# A nanobody against a DUF4268 domain-containing protein

Our target is a DUF4268 domain-containing protein from Aquimarina algiphila.

Target sequence: MDFWKKYNKTIKMKLEEIQKQIEEILKSKLNHLKVSLDDNLETGDFVISVWWNDSEIELTGNYEHNESFMGNKKDILNIYNNEILPFIKSK

Starting nanobody, numbered sequentially along its chain like the target: QVQLQESGGGLVQPGGSLRLSCAASGTIFKLSAMGWYRQAPGKERELVASIDSRGKTYYAESVEGRFTISRDNVKNTLYLQMNSLKPEDTAMYYCRDFIRKSWGQGTQVTVSS

The predicted pose of the binder on its target:
């Protein structure tokens, strides 16, 4: 296995791919799912936020639940494995 | 539809303190994740602090230990307590609603001797 290929795969997990994974897995399980990503390329800080409802009826401009994953991309593997994945699996 | 209005900025000496406020409209505030961003001259807008609907917080490394984000869901207001201010904290400070991806107008903080 090429060193650079392995290095890139393990360390450069993209925040947009994580956002998409949350959306794809949870879209069929949760009502009115919304996932957002705010990041800063210069500092590496990010916020991934997830909103959903128990109710099928949309509350105008309102959500019933929120979960956010906040940190820096230097810690992304730790945040993914210890916070994001357990959240996804709990649904 | 959501309006965000920042206030509390001003001119302070190094080591001083300021408390910023962001008034948000509507009943959705308590379910929003919210944040403070800042933009210094010649730089891109950057995250300072964020808080989710349950009160979990995050701080940029440059401000951790000096700034405290908080929220008052009765008053629909987001706060940033800024202590031990440094010249490098000089910036326009913006409130952000992560659900609606909306910004306030900003409030200027200037730290100068």
């Amino acid at each position: 296995m090429d060193f650079w290929k392995k290095y890139n795969k393990t360390i450069k997990m993209k925040l947009e791919e994580i956002q998409k994974q949350i959306e794809e897995i949870l879209k069929s399980k949760l009502n009115h799912l919304k996932v957002s990503l705010d990041d800063n390329l210069e500092t590496g800080d990010f916020v991934i936020s997830v909103w959903w409802n128990d109710s099928e009826i949309e509350l105008t401009g309102n959500y019933e639940h929120n979960e956010s994953f906040m940190g820096n991309k230097k810690d992304i593997l730790n945040i993914y494995n210890n916070e994001i994945l357990p959240f996804i699996k709990s649904k | 539809q959501v309006q965000l209005q920042e206030s509390g900025g001003g001119l302070v000496q190094p080591g001083g303190s300021l408390r910023l406020s962001c008034a948000a409209s509507g009943t959705i505030f308590k379910l929003s994740a919210m944040g403070w961003y800042r933009q210094a001259p010649g730089k891109e807008r950057e995250l300072v602090a964020s808080i989710d609907s349950r009160g979990k917080t995050y701080y940029a490394e440059s401000v951790e230990g000096r700034f405290t984000i908080s929220r008052d869901n009765v008053k629909n207001t987001l706060y940033l307590q800024m202590n031990s201010l440094k010249p490098e904290d000089t910036a326009m400070y913006y409130c952000r609603d992560f659900i609606r991806k909306s910004w306030g107008q900003g409030t200027q903080v200037t730290v100068s001797s």

Every structure and binding effect we discuss is computed rather than measured.

## CDR2 and CDR3 on the target's strands

Round 1 changes the binder by Ser50Pro + Tyr58Phe + Arg100Met, and the set is predicted to be neutral. In CDR2, proline sits more snugly against target Val47 and Met70, while phenylalanine keeps tyrosine's packing but loses its hydrogen bonds to target Asp45 and Gly71. In CDR3, methionine gives up a hydrogen bond to the target's Gly61 backbone. Gains and losses may cancel, and the starting design remains the current lead.

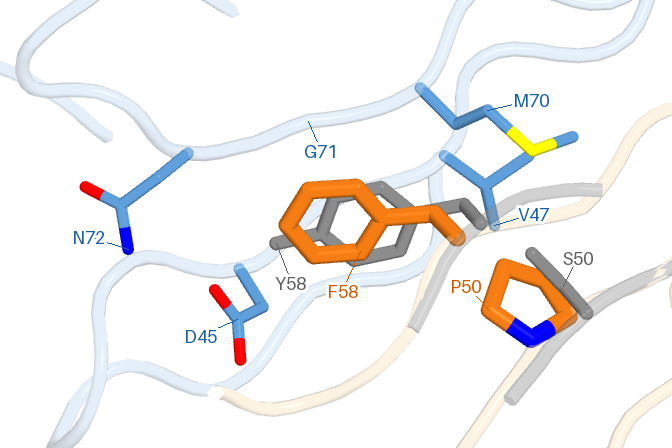
Tyr58Phe and Ser50Pro near target Asp45, Val47, Met70 and Gly71, with old side chains gray, new ones orange and target residues blue. Only one of the repeated predictions is pictured each time, with dashes for its possible hydrogen bonds; the text follows the consensus of the predictions, so the two can differ.

Round 2, Ile28Thr + Asp52Leu + Phe98Tyr + Ile99Phe, is predicted to strengthen binding. The pose shifts. The binder's Phe99 lies against target Lys34, Ser36 and Trp51, and its backbone hydrogen bond moves from Lys34 to Ser36. Binder Leu52 reaches target Met70, Tyr98 stays on target Asp38 and Val47, and Thr28 keeps the CDR1 contact with target Gly61 and Asn62. Broader nonpolar packing may help, though no single change can take the credit. All four enter the current lead.

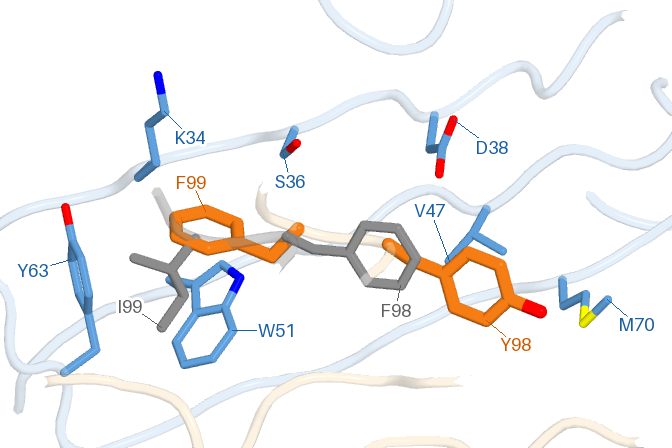
Phe98Tyr and Ile99Phe among target Lys34, Ser36, Asp38, Val47 and Trp51.

In round 3, Lys101Gln is predicted to be severely damaging. This CDR3 lysine hydrogen-bonds to the target's Leu37 backbone and rests against Asp38. With glutamine, the nanobody cannot be placed reliably, which suggests that lysine's reach or its positive charge beside that acid matters here.

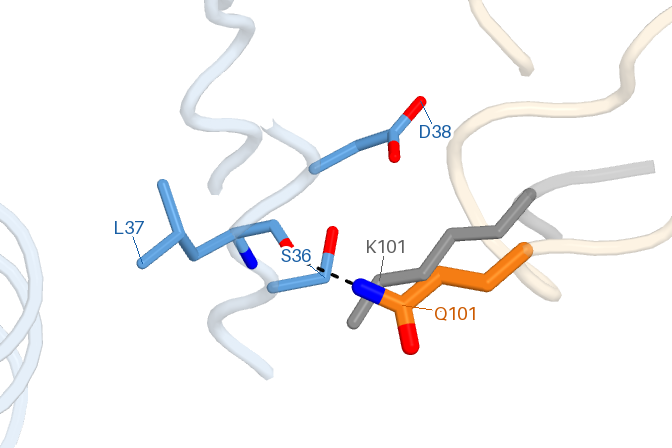
Lys101Gln beside target Ser36, Leu37 and Asp38.

Round 4 brings Thr28Gly + Ser50Thr + Leu52Met + Asp97Ser, which is far inferior by the score. In the current lead, binder positions 50 and 52 meet target Met70, position 28 meets Gly61 and Asn62, and position 97 just grazes Asp38. The variant has no dependable binding geometry, so we cannot tell which contact gives way.

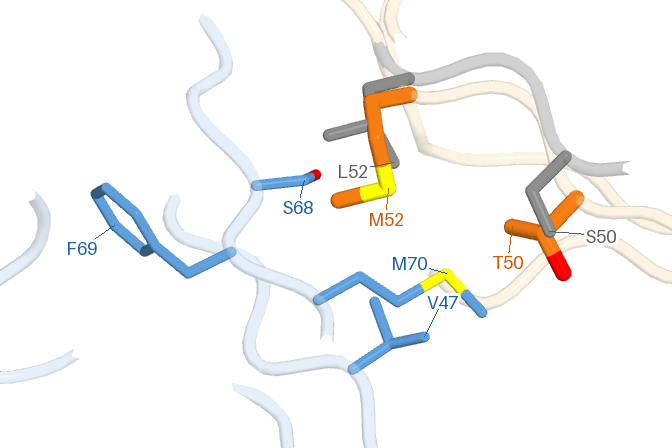
Leu52Met and Ser50Thr near target Val47, Ser68 and Met70.

Lys56Met + Tyr58Phe + Lys101Thr, in round 5, is predicted to weaken binding sharply. It removes positive charges near target Glu83 and Asp38, along with the hydroxyl of a ring resting on target Met70, and the docking becomes uncertain. Losing binder Lys101 is a plausible cause, given round 3.

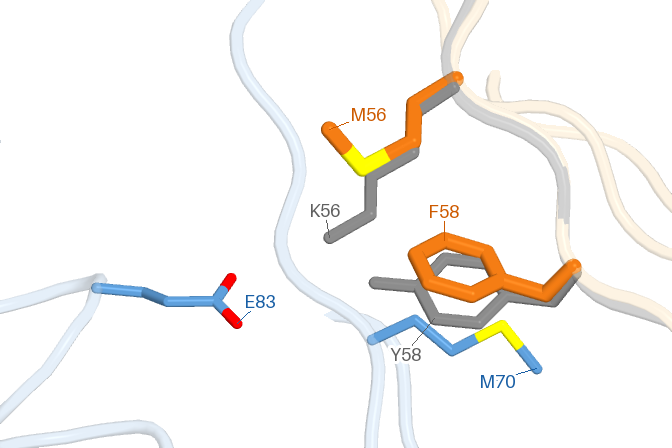
Tyr58Phe and Lys56Met, overlaid on the earlier pose, near target Met70 and Glu83.

Round 6 tries Ala33Val + Ser50Leu + Leu52Phe + Tyr98Ala and is predicted to be strongly deleterious. Three binder side chains grow around target Ser68 and Met70, while the ring covering target Asp38 and Val47 disappears. Crowding in one place and a gap in another could explain why no clear pose emerges.

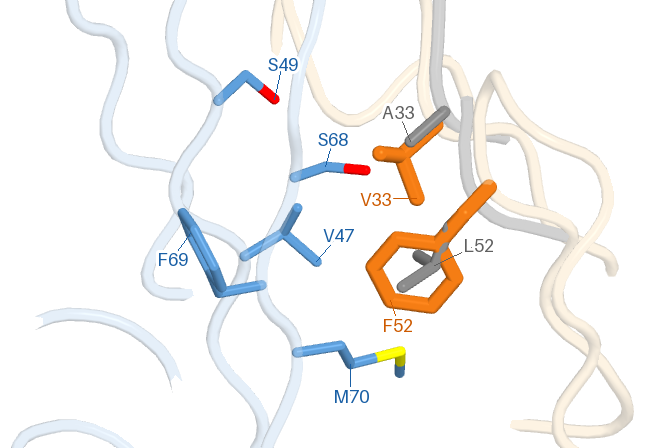
Leu52Phe and Ala33Val, overlaid on the earlier pose, near target Ser49, Ser68 and Met70.

## CDR1 and the surface around target Trp51

Round 7, Thr28Ile + Leu31Phe + Arg96Lys, is much inferior by the score. Binder Leu31 fits against target Trp51 and His65, and binder Arg96 forms a salt bridge with target Asp38. Phenylalanine is bulkier, and lysine keeps the charge without arginine's broad hydrogen-bonding head. Either might contribute, but the modelled complex is too uncertain to say.

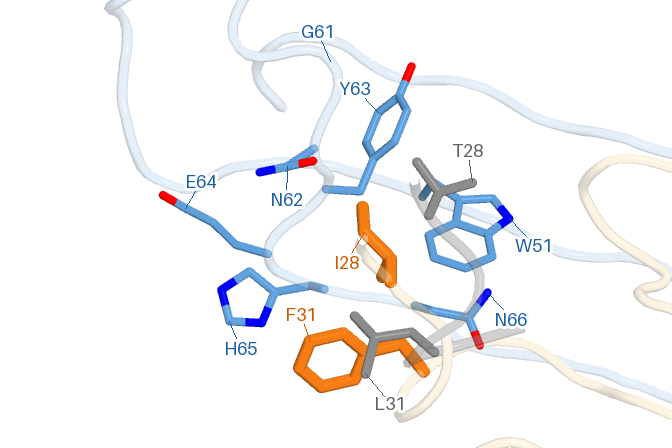
Leu31Phe and Thr28Ile near target Trp51, Gly61, Asn62 and His65.

For round 8, Ala33Asn alone is predicted to be highly damaging. The CDR1 alanine only brushes target Ser68, and with asparagine the binder finds no settled position. Perhaps a larger, polar group cannot be accommodated in this lead's arrangement of loops.

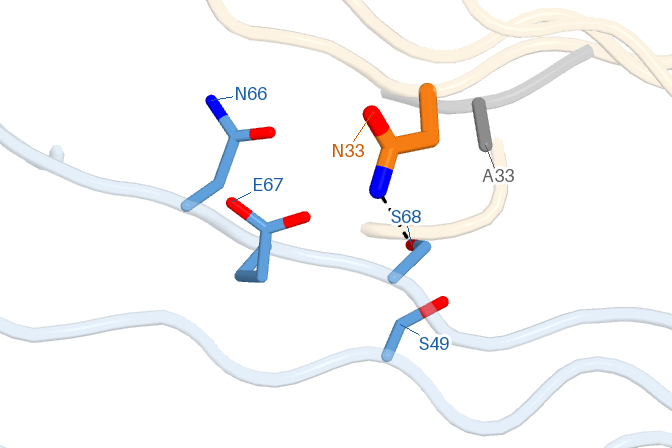
Ala33Asn near target Ser49, Asn66 and Ser68.

Phe99Tyr, in round 9, is predicted to be tolerated, with essentially no effect. The ring still lies on target Lys34, Ser36 and Trp51, although the backbone hydrogen bond to Ser36 goes, as does a salt bridge from binder Arg45 to target Glu42. The hydroxyl seems to add little, and the current lead keeps phenylalanine.

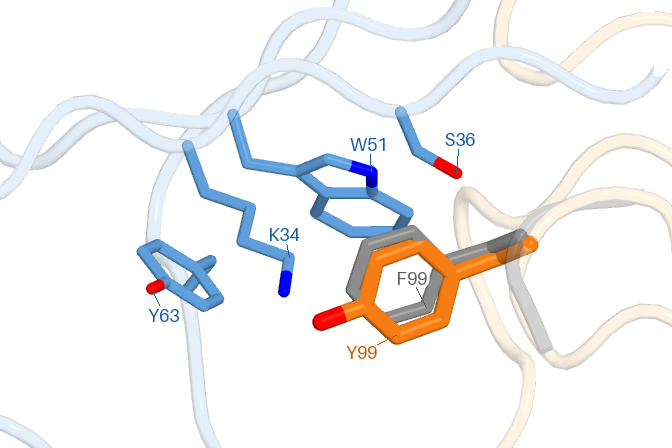
Phe99Tyr against target Lys34, Ser36 and Trp51.

## Target Asn66 to Met70 and the neighboring strands

In round 10, Ser53Asp + Arg96Lys + Asp97Ser is predicted to weaken binding greatly. The binder's small Ser53 hydrogen-bonds with target Asn66 and Ser68, and aspartate would bring negative charge near target Glu67. The binder's Arg96 salt bridge to target Asp38 is altered too. Without a trustworthy pose, both remain suspects.

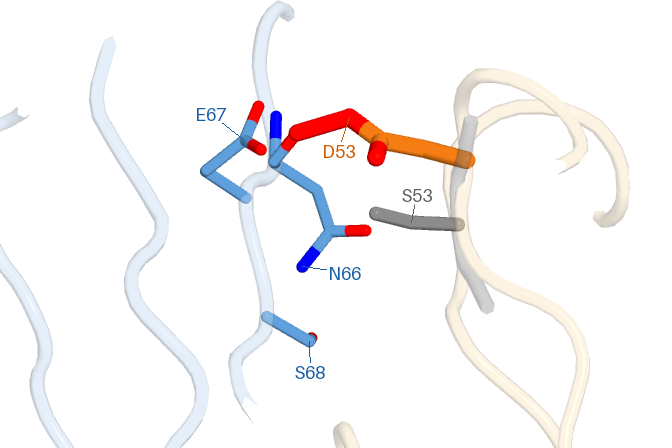
Ser53Asp beside target Asn66, Glu67 and Ser68.

Round 11 combines Ala33Val + Arg54His + Tyr58His and is predicted to be very deleterious. Binder Arg54 pairs with target Glu67, a job that a shorter, mostly uncharged histidine is unlikely to do. The ring on target Met70 also becomes smaller and more polar. The resulting placement is unreliable, so these explanations are tentative.

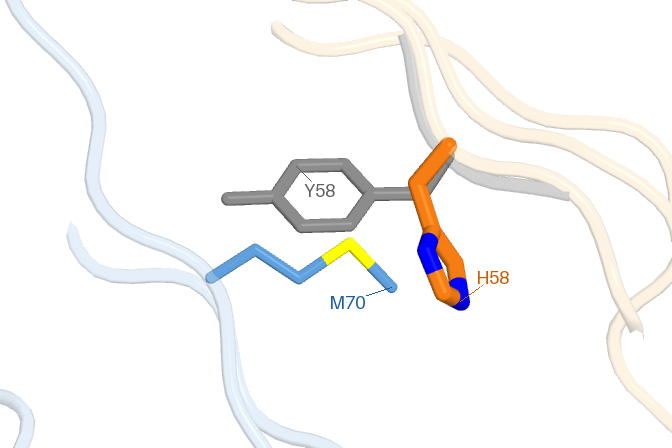
Tyr58His, overlaid on the earlier pose, beside target Met70.

Round 12 is Thr28Ile + Leu31Ile + Ser53Asn + Phe99Tyr, far inferior by the score. No well-defined complex results. Since Phe99Tyr is neutral alone, suspicion falls more on the rest, including the reshaped side chain against target Trp51 and the larger one beside target Asn66.

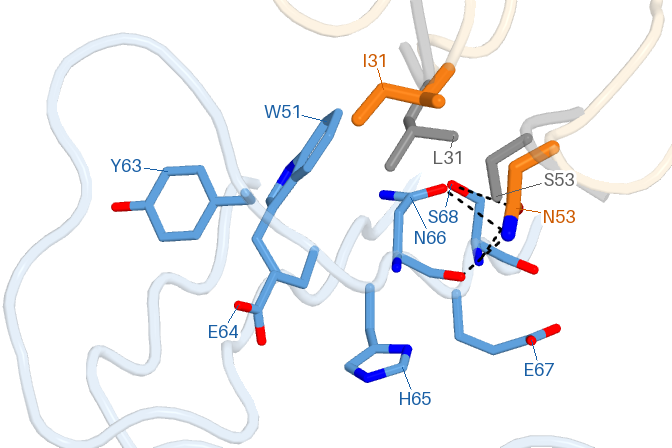
Ser53Asn and Leu31Ile near target Trp51, His65, Asn66 and Ser68.

With Ser50Ala + Leu52Gln + Arg54His + Tyr98Trp, round 13 is predicted to be heavily damaging. The changes put a polar group by target Met70, remove the arginine paired with target Glu67, and enlarge the ring over target Asp38 and Val47. The docking is unresolved, and we cannot separate their effects.

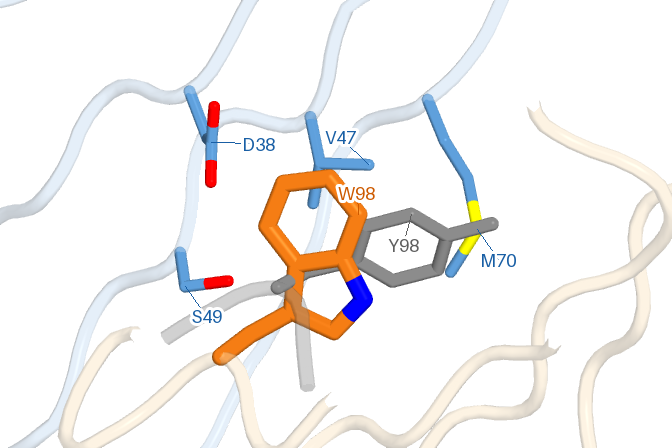
Tyr98Trp near target Asp38, Val47 and Ser49.

Round 14, Tyr58Ile + Tyr98Glu + Phe99Val, is predicted to weaken binding drastically. The binder loses the rings that cover target Met70, Val47 and Trp51, and gains an acid beside target Asp38. Lost packing and charge repulsion are reasonable explanations, though there is no credible pose to check them against.

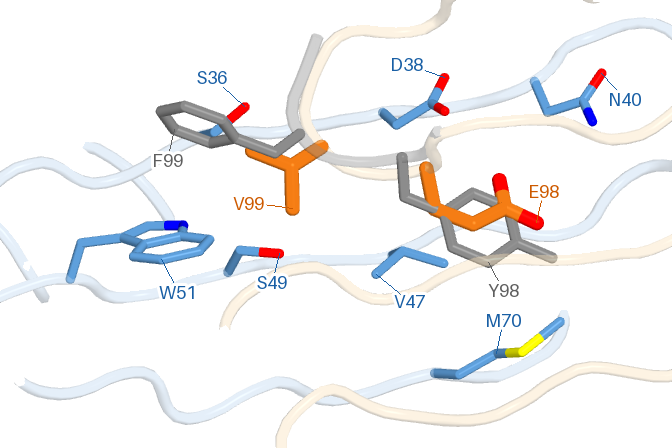
Phe99Val and Tyr98Glu, overlaid on the earlier pose, near target Asp38, Val47 and Trp51.

Thr28Ile + Ala33Asn + Leu52Asp, in round 15, is predicted to be beneficial. The pose shifts, and binder Asn33 hydrogen-bonds to target Ser49 and Asn66. Binder Asp52 trades packing on target Met70 for a hydrogen bond to Ser68, while Ile28 makes only glancing contact with target Gly61 and Asn62.

Remember that Ala33Asn alone is predicted to be highly damaging. Here it comes with positions 28 and 52 restored to their starting residues, so its value apparently depends on its company, perhaps on a polar neighbor at 52. This variant becomes the current lead.

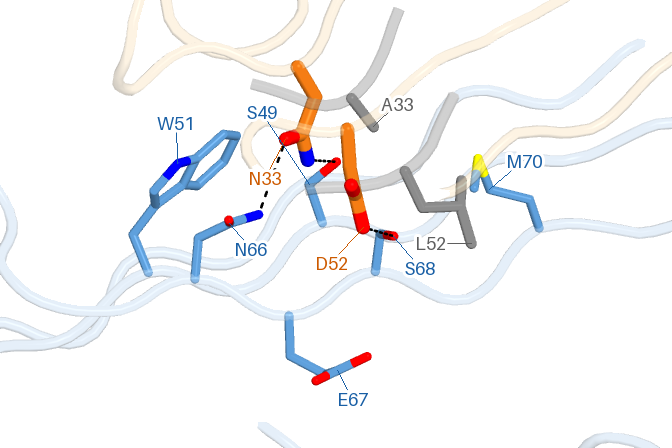
Ala33Asn and Leu52Asp near target Ser49, Asn66, Ser68 and Met70.

Round 16 makes Ser50Gly + Asp52Arg + Tyr58Ser, and the result is predicted to be severely deleterious. A long, positive side chain replaces the partner of target Ser68. Serine at 58 is probably too short to preserve tyrosine's packing on target Met70 or its hydrogen bonds to Asp45 and Gly71. The binder's position becomes indeterminate.

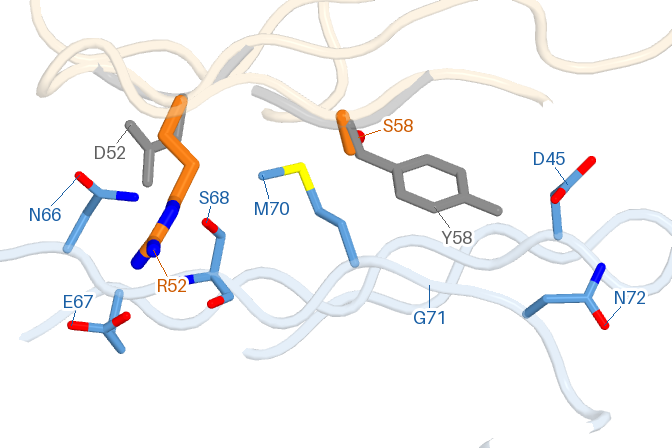
Asp52Arg and Tyr58Ser, overlaid on the earlier pose, near target Asp45, Ser68, Met70 and Gly71.

In round 17, Ile28Leu + Ser53Lys + Arg54Asn + Tyr98Trp is far inferior by the score. This time we can inspect the contacts. Binder Leu28 rests on target Asn62, Lys53 reaches the target's Glu64 backbone, and Trp98 hydrogen-bonds to target Asp38. However, binder Asn54 bonds to the target's Asn66 backbone in place of the salt bridge to Glu67, and binder Leu31 loses its backbone bond to target Trp51. The new contacts apparently fail to repay the losses.

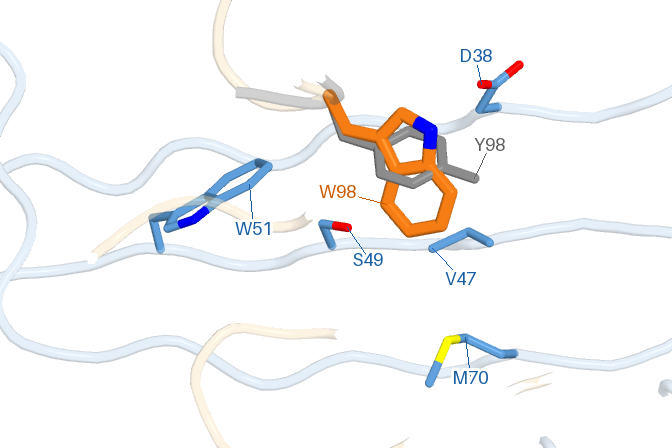
Tyr98Trp among target Asp38, Val47, Ser49 and Trp51.

## The CDR1 edge and the CDR2 contact with target Ser68

Round 18, Phe29Tyr, is predicted to be advantageous. Neither residue makes lasting contact with the target, so direct contacts do not explain it. Elsewhere, binder Lys30 settles on target Tyr63, Arg54 gains a hydrogen bond to target Asn66, and Tyr98 reaches target Trp51, while Leu31 loses its backbone bond to Trp51. An adjustment of the loops is possible. Tyr29 joins the current lead.

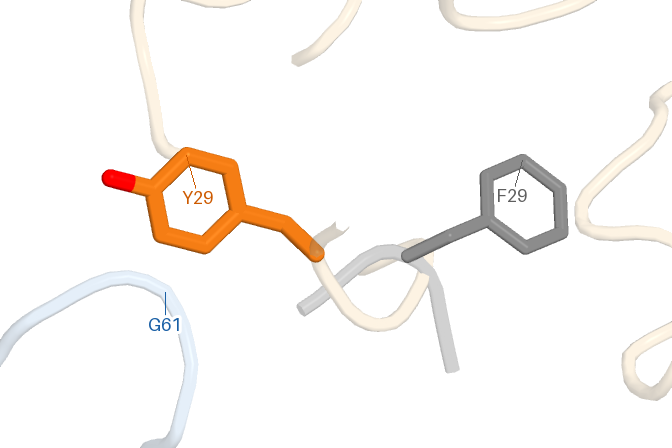
Phe29Tyr near target Gly61, with the old binder overlaid on the new pose.

Asp52Ile, in round 19, is predicted to weaken binding substantially. Isoleucine removes a negative charge near target Glu67 and lies against Ser68 and Phe69, but it cannot keep aspartate's hydrogen bond to Ser68. The pose shifts, breaking binder contacts from Lys30 to target Tyr63, Asn33 to Trp51, and Arg45 to Asn40. Leucine at 52 is part of the round 2 lead, so the preference for aspartate may depend on Asn33, or isoleucine's branched shape may fit poorly.

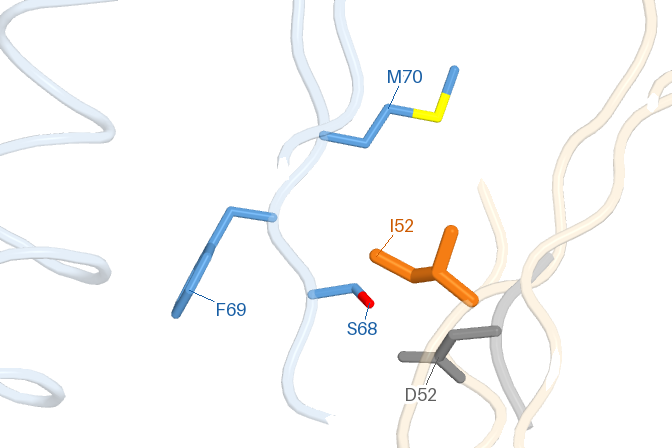
Asp52Ile beside target Ser68, Phe69 and Met70.

## What this target wants

The best design overall comes from round 18 and is predicted to bind far better than the start, with a confidently modelled interface. Its net changes are Phe29Tyr + Ala33Asn + Phe98Tyr + Ile99Phe.

Final nanobody: QVQLQESGGGLVQPGGSLRLSCAASGTIYKLSNMGWYRQAPGKERELVASIDSRGKTYYAESVEGRFTISRDNVKNTLYLQMNSLKPEDTAMYYCRDYFRKSWGQGTQVTVSS

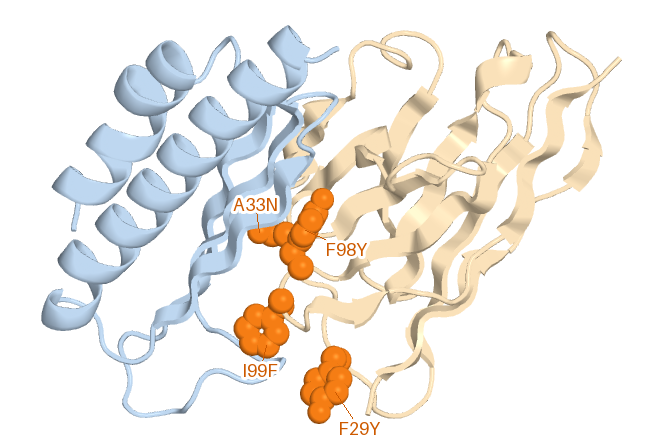
The final complex, with the target pale blue, the binder pale orange and side chains that differ from the start as orange spheres.

The predictions favor aromatic rings at binder positions 98 and 99, covering target Val47, Trp51 and Lys34, and tyrosine at 58 against target Asp45, Met70 and Gly71. They favor compact polar residues at binder 33, 52 and 53, hydrogen-bonding to target Ser49, Ser68 and Asn66 respectively. Tyrosine at binder 29 is preferred, apparently for indirect reasons.

The favored design also meets the target's acids with positive charges: binder Arg54 with Glu67, Lys56 with Glu83, and Arg96 with Asp38. Most evidence for these charges and the rings comes from combined changes, so their individual weights are uncertain.

The predictions argue against stripping out the rings or those charges, replacing binder Lys101, or enlarging Ser53. They also disfavor Asn33 alongside Thr28 and Leu52, and isoleucine at 52 alongside Asn33, so binder positions 33 and 52 are best chosen together.